The target is a DUF3467 domain-containing protein from Methanospirillum.

Target sequence: MATCTQGIFRYTFHVDPKPDSNFIQFLVNTKMATTYTIGPLTFFRVDTSSSLSIQGMVHDPDIIISTRFSVEDVKEFLSTLYSEYEDNINESGMDEPPGR

Starting nanobody, numbered sequentially along the chain: QVQLQESGGGLVAAGGSLRLSCAASGNTSSIYAMGWYRQAPGKERELVASIFRNGETNYADSVKGRFTISRDNAKNTVYLAMASLKPEDTAVYYCAAYTIPRDDRLLFYESVKVYWGQGTQVTVSS

Every structure and outcome here is a computer prediction, with no lab measurement behind it.

## Mutant 1

Changing phenylalanine 52 to tyrosine and glutamate 56 to aspartate in CDR2, plus phenylalanine 108 to tryptophan in CDR3, is predicted to improve binding. Tyr52 keeps the ring's packing and adds a hydrogen bond to the backbone of target Pro40, a plausible source of the gain. Asp56 preserves the salt bridge to target Lys18 and hydrogen bond to His59. Trp108 holds target Phe43 but loses Gly56, Met57 and Ile64 in this model. This mutant becomes the parent.

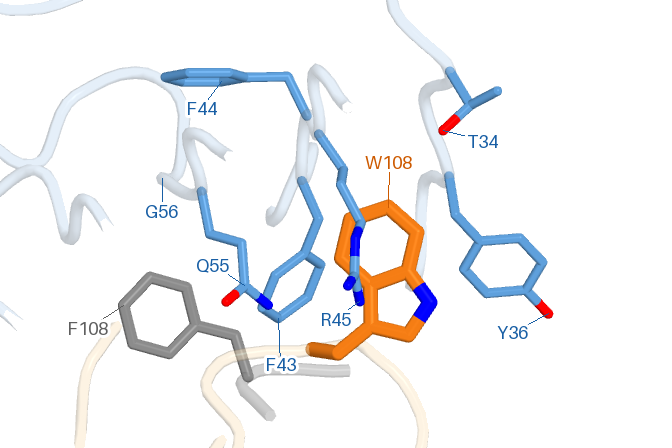
Phenylalanine 108 to tryptophan near target Phe43, Arg45 and Gly56, with the old side chain gray, the new one orange and target residues blue. In every panel, a dashed line is a polar contact in that particular model; the discussion ignores those that don't recur across predictions.

## Mutant 2

Asparagine 58 to glutamate (CDR2) with arginine 105 to asparagine (CDR3) is predicted to stabilize the complex. Neither old residue has a steady contact. Glu58 now packs against and hydrogen bonds to target His59, while Asn105 grazes target Arg10, where removing a like charge may help. Both carry forward.

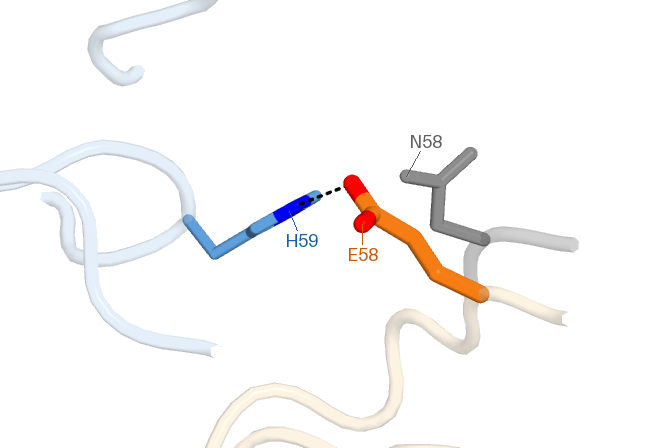
Asparagine 58 to glutamate beside target His59.

## Mutant 3

With serine 29 to phenylalanine (CDR1) and glutamate 58 to tyrosine, the nanobody is predicted to bind worse. Position 29 makes no lasting contact either way, so the likelier cause is that Tyr58 gives up the glutamate's hold on target His59.

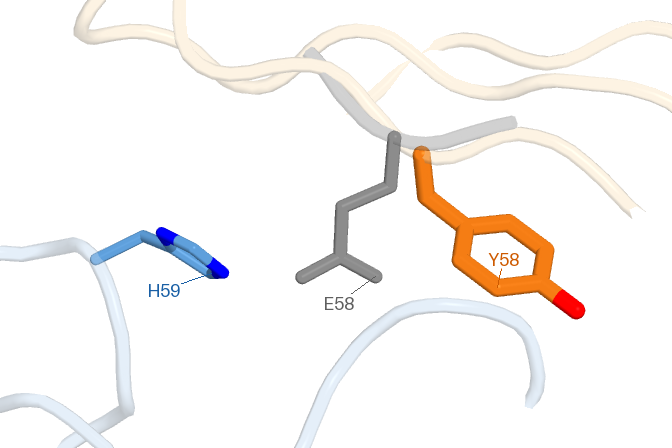
Glutamate 58 to tyrosine beside target His59.

## Mutant 4

Aspartate 56 to threonine, leucine 106 to methionine and tyrosine 109 to lysine are together predicted to be very harmful. Thr56 trades the salt bridge with target Lys18 for a hydrogen bond and loses its bond to His59. In CDR3, Met106 stays peripheral, while Lys109 keeps target Tyr36 but loses Phe43. Its positive charge may also sit poorly near target Arg45.

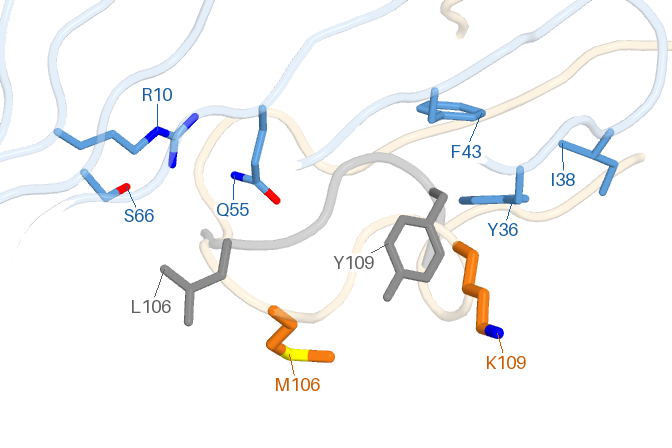
Tyrosine 109 to lysine and leucine 106 to methionine near target Arg10, Tyr36 and Phe43.

## Mutant 5

This mutant takes tyrosine 52 to serine, tyrosine 98 to valine and tyrosine 109 to tryptophan, and is predicted to bind much worse. No reliable binding arrangement emerges, so new contacts can't be read. In the parent, Tyr52 and CDR3's Tyr98 both cover target Pro40 and Leu41, and shrinking them probably removes essential packing.

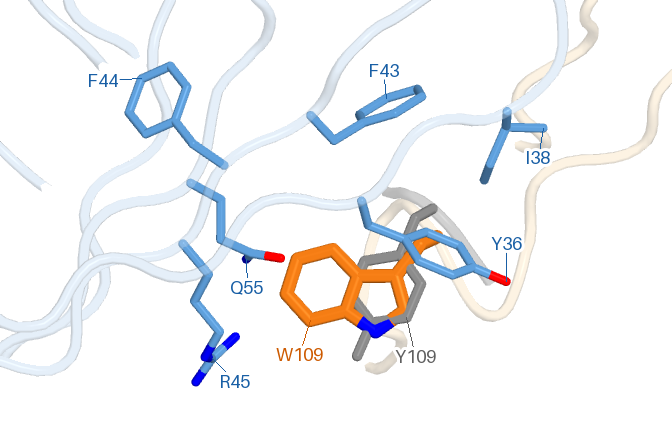
Tyrosine 109 to tryptophan near target Tyr36, Phe43 and Arg45.

## Mutant 6

Alanine 33 to isoleucine (CDR1), tyrosine 98 to leucine and isoleucine 100 to valine (CDR3) are predicted to destabilize the complex severely. Again the model cannot place the nanobody with confidence. Leucine may be a poor replacement for a flat ring across target Ile38 through Leu41, though Ile33 could also crowd target Leu41.

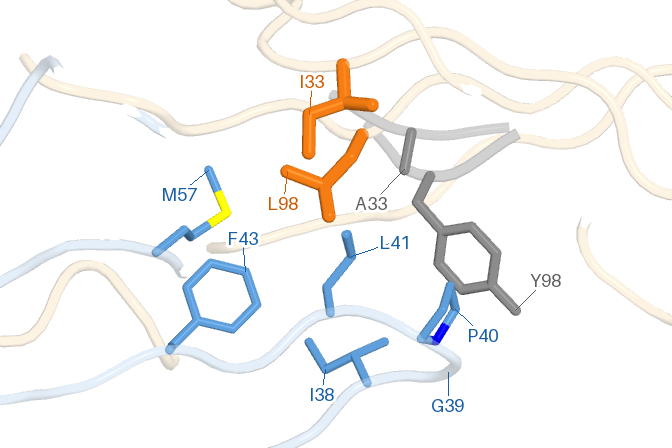
Tyrosine 98 to leucine and alanine 33 to isoleucine near target Ile38, Pro40 and Leu41.

## Mutant 7

Tyrosine 98 to phenylalanine with leucine 106 to valine is predicted to be harmless. Phe98 covers the same target stretch, Ile38 through Leu41, suggesting that the hydroxyl is dispensable. Val106, like the leucine, only skims the target. The parent stays.

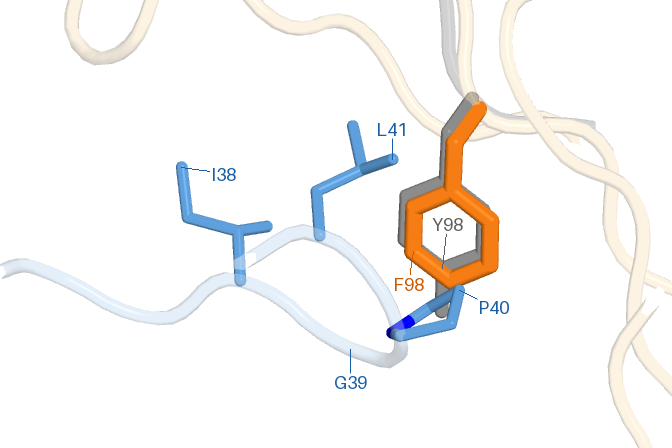
Tyrosine 98 to phenylalanine against target Ile38, Gly39, Pro40 and Leu41.

## Mutant 8

Predicted binding weakens with tyrosine 32 to alanine (CDR1), serine 50 to glutamate (CDR2) and leucine 106 to phenylalanine. Ala32 touches target Leu41 instead of Met57, and Phe106 remains marginal. Glu50 presses on target Pro40, which the nanobody's framework Leu47 no longer contacts. Either the lost packing or a charge against this nonpolar patch could be responsible.

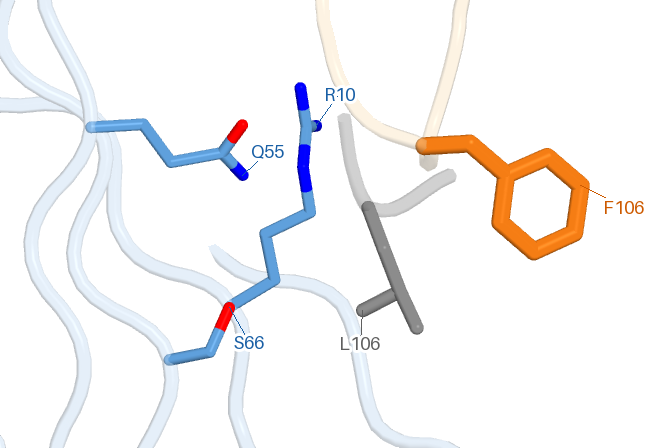
Leucine 106 to phenylalanine near target Arg10, Gln55 and Ser66.

## Mutant 9

Combining tyrosine 32 to methionine, asparagine 54 to glycine (CDR2) and tyrosine 109 to glutamate is predicted to be helpful. Glu109 still packs on target Tyr36 and Phe43 and adds a salt bridge to Arg45, an appealing explanation, though not one tested alone. Met32 maintains contact with target Met57, while Gly54 gives up a hydrogen bond to the backbone of target His59. This is the new parent.

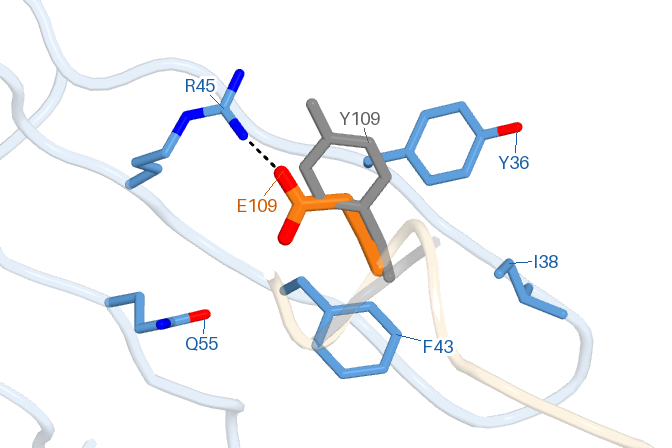
Tyrosine 109 to glutamate near target Tyr36, Phe43 and Arg45.

## Mutant 10

Aspartate 56 to serine with tryptophan 108 to phenylalanine is predicted to bind worse. In the current parent, Trp108 spreads over target Phe43, Gln55 through Met57, Asp60 and Ile64, and its backbone hydrogen bonds to Gln55. Phe108 merely brushes target Arg45 and Gln55. Ser56 also replaces the salt bridge to target Lys18 with a hydrogen bond, so either substitution could contribute.

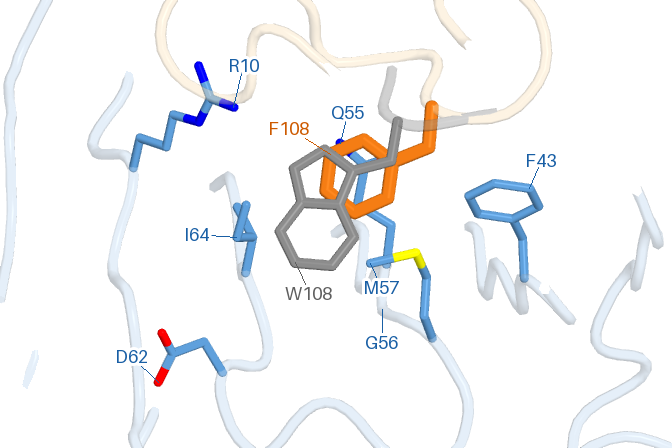
Tryptophan 108 to phenylalanine near target Phe43, Gln55, Met57 and Ile64.

## Mutant 11

In CDR2, arginine 53 to glycine and aspartate 56 to lysine are predicted to destabilize the complex greatly. The model finds no convincing fit, but the parent suggests why. Glycine cannot make Arg53's salt bridges to target Asp60 and Asp62, and Lys56 would put a positive charge by target Lys18.

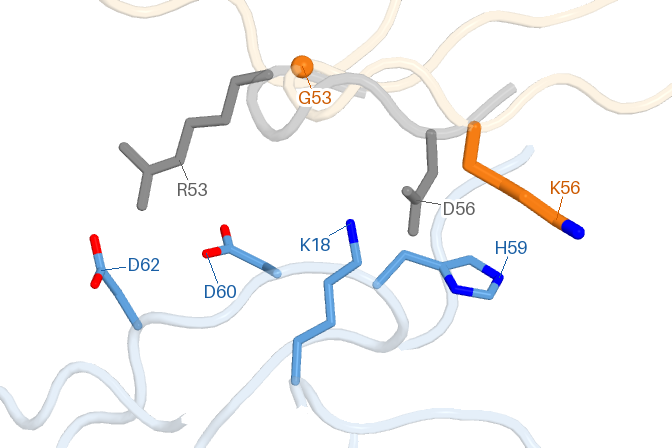
Aspartate 56 to lysine and arginine 53 to glycine near target Lys18, Asp60 and Asp62.

## Mutant 12

The mutant with tyrosine 52 to phenylalanine, aspartate 56 to lysine and glutamate 109 to leucine is predicted to bind far worse. All three residues still pack, but their bonds to the target's Pro40 backbone, Lys18, His59 and Arg45 disappear. Packing alone apparently cannot make up for these polar contacts.

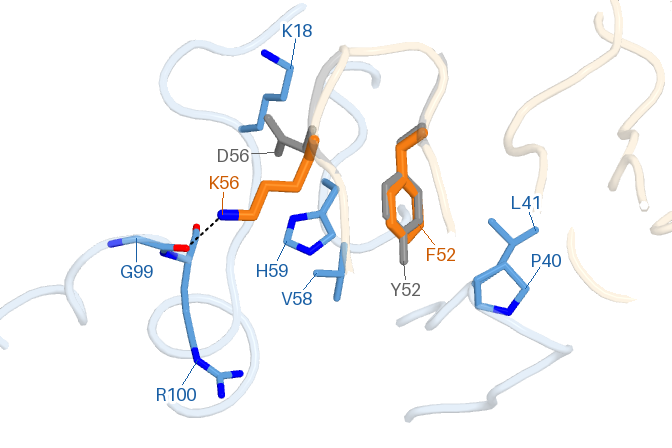
Tyrosine 52 to phenylalanine and aspartate 56 to lysine near target Lys18, Pro40 and His59.

## Mutant 13

Aspartate 56 to serine with asparagine 105 to histidine leaves predicted binding about level, and the parent stays. Ser56 loses target Lys18 but hydrogen bonds to His59, while His105 gains a backbone hydrogen bond to target Arg10. Serine's tolerance here points toward position 108 as the trouble in mutant 10, unless His105 is compensating.

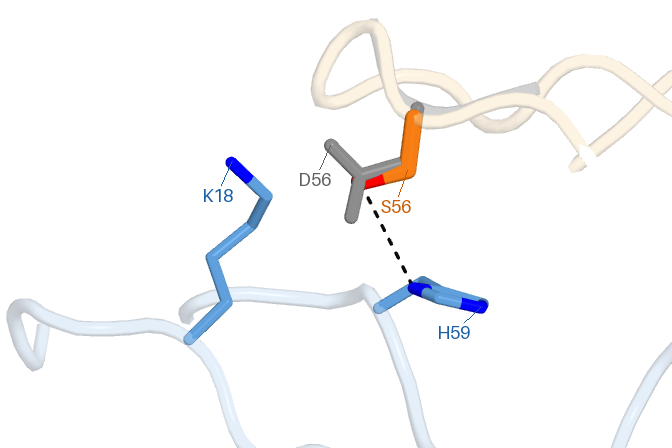
Aspartate 56 to serine beside target Lys18 and His59.

## Mutant 14

Switching aspartate 104 to asparagine and asparagine 105 to aspartate in CDR3 is predicted to be neutral. Position 104 loses its backbone hydrogen bond to target Arg10, and both new residues only graze that arginine. This edge seems to contribute little, and neither substitution is kept.

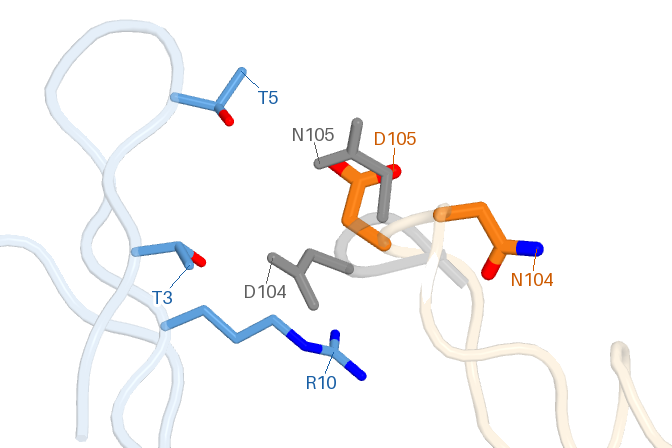
Aspartate 104 to asparagine and asparagine 105 to aspartate near target Thr3, Thr5 and Arg10.

## Mutant 15

Methionine 34 to isoleucine (CDR1), isoleucine 100 to leucine and tryptophan 108 to arginine are predicted to be harmless, though no improvement on the parent. Position 34 stays out of contact. Arg108 abandons nearly all the tryptophan's packing, and Glu109 loses its salt bridge to target Arg45. However, Leu100 reaches target Met57 and the nanobody's Leu107 picks up target Gly56 and Ile64, so neighbors may be filling in.

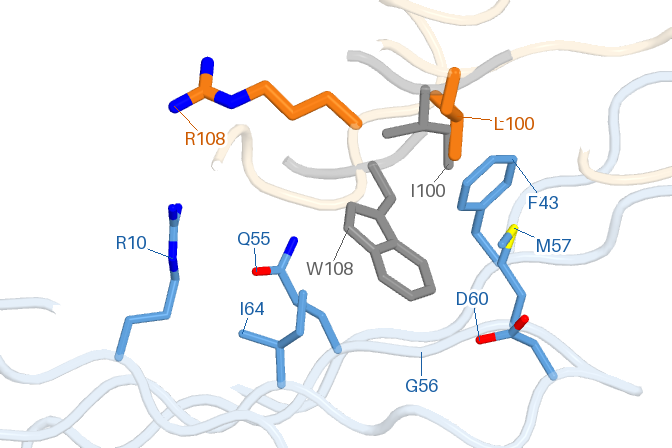
Tryptophan 108 to arginine and isoleucine 100 to leucine near target Phe43, Met57 and Ile64.

## Mutant 16

Little change in binding is predicted for aspartate 104 to tyrosine with leucine 107 to asparagine. Tyr104 lets go of target Arg10, but the nanobody's Asn105 now hydrogen bonds to it, and Asn107 adds a hydrogen bond to target Arg45. These trades may cancel, and the parent is retained.

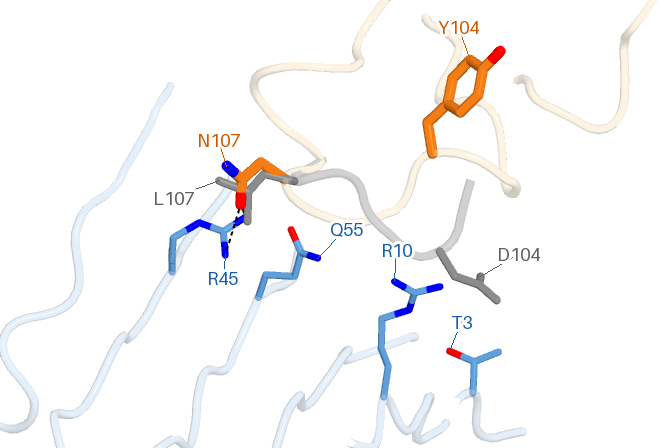
Leucine 107 to asparagine and aspartate 104 to tyrosine near target Arg10 and Arg45.

## Mutant 17

Asparagine 105 to histidine with leucine 106 to threonine is predicted to bind much like the parent, which stays. His105 only brushes target Thr3, Thr5 and Arg10. Thr106 keeps the leucine's hydrogen bond to target Arg10, which uses the nanobody's backbone and so needs no particular side chain.

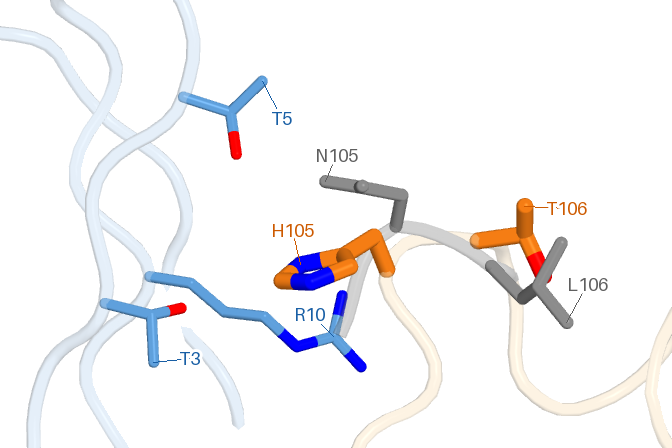
Leucine 106 to threonine and asparagine 105 to histidine near target Thr3, Thr5 and Arg10.

## Mutant 18

Tyrosine 52 to proline with tyrosine 98 to phenylalanine is predicted to be very harmful. Phe98 packs as before and is tolerated in mutant 7, which implicates the proline. Pro52 loses hold of the target, Arg53 loses target Asp60, and Asp56 and Glu58 lose their hydrogen bonds to target His59, suggesting that CDR2 as a whole is disturbed.

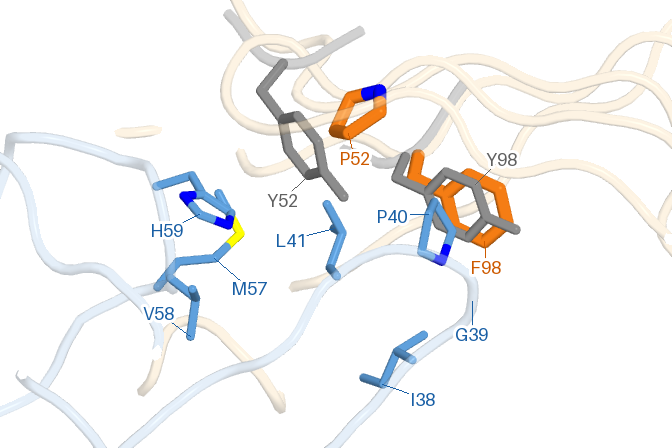
Tyrosine 98 to phenylalanine and tyrosine 52 to proline near target Pro40, Leu41 and His59.

## What the predictions favor

The best design is mutant 9, which includes the substitutions from mutants 1 and 2. It is predicted to bind far better than the starting nanobody, with moderate confidence in the modelled interface.

Final sequence: QVQLQESGGGLVAAGGSLRLSCAASGNTSSIMAMGWYRQAPGKERELVASIYRGGDTEYADSVKGRFTISRDNAKNTVYLAMASLKPEDTAVYYCAAYTIPRDDNLLWEESVKVYWGQGTQVTVSS

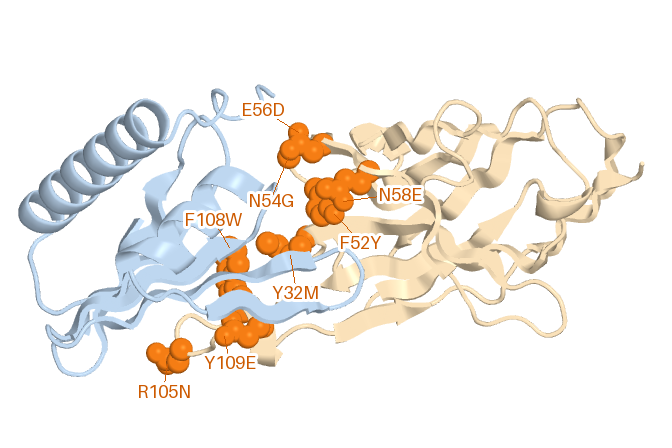
The final complex, with the target pale blue, the nanobody pale orange and side chains that differ from the start as orange spheres.

The predictions favor aromatic rings over target Pro40 and Leu41: tyrosine at nanobody position 52, where it also bonds to the target backbone, and tyrosine or phenylalanine at 98. Target Phe43, Met57 and Ile64 suit nonpolar cover, supplied by Met32, Ile100, Trp108 and Val112, although CDR3 neighbors can apparently stand in for the tryptophan.

Around this core, the models prefer complementary polar residues: Arg53 for target Asp60 and Asp62, Asp56 for target Lys18 and His59 (serine can be tolerated), Glu58 for target His59, and Glu109 for target Arg45. Nanobody positions 104 to 107 accept varied side chains. Going by the combinations that fare worst, avoid lysine at 56 or 109, losing the ring at 52 or 98, and removing several polar contacts at once.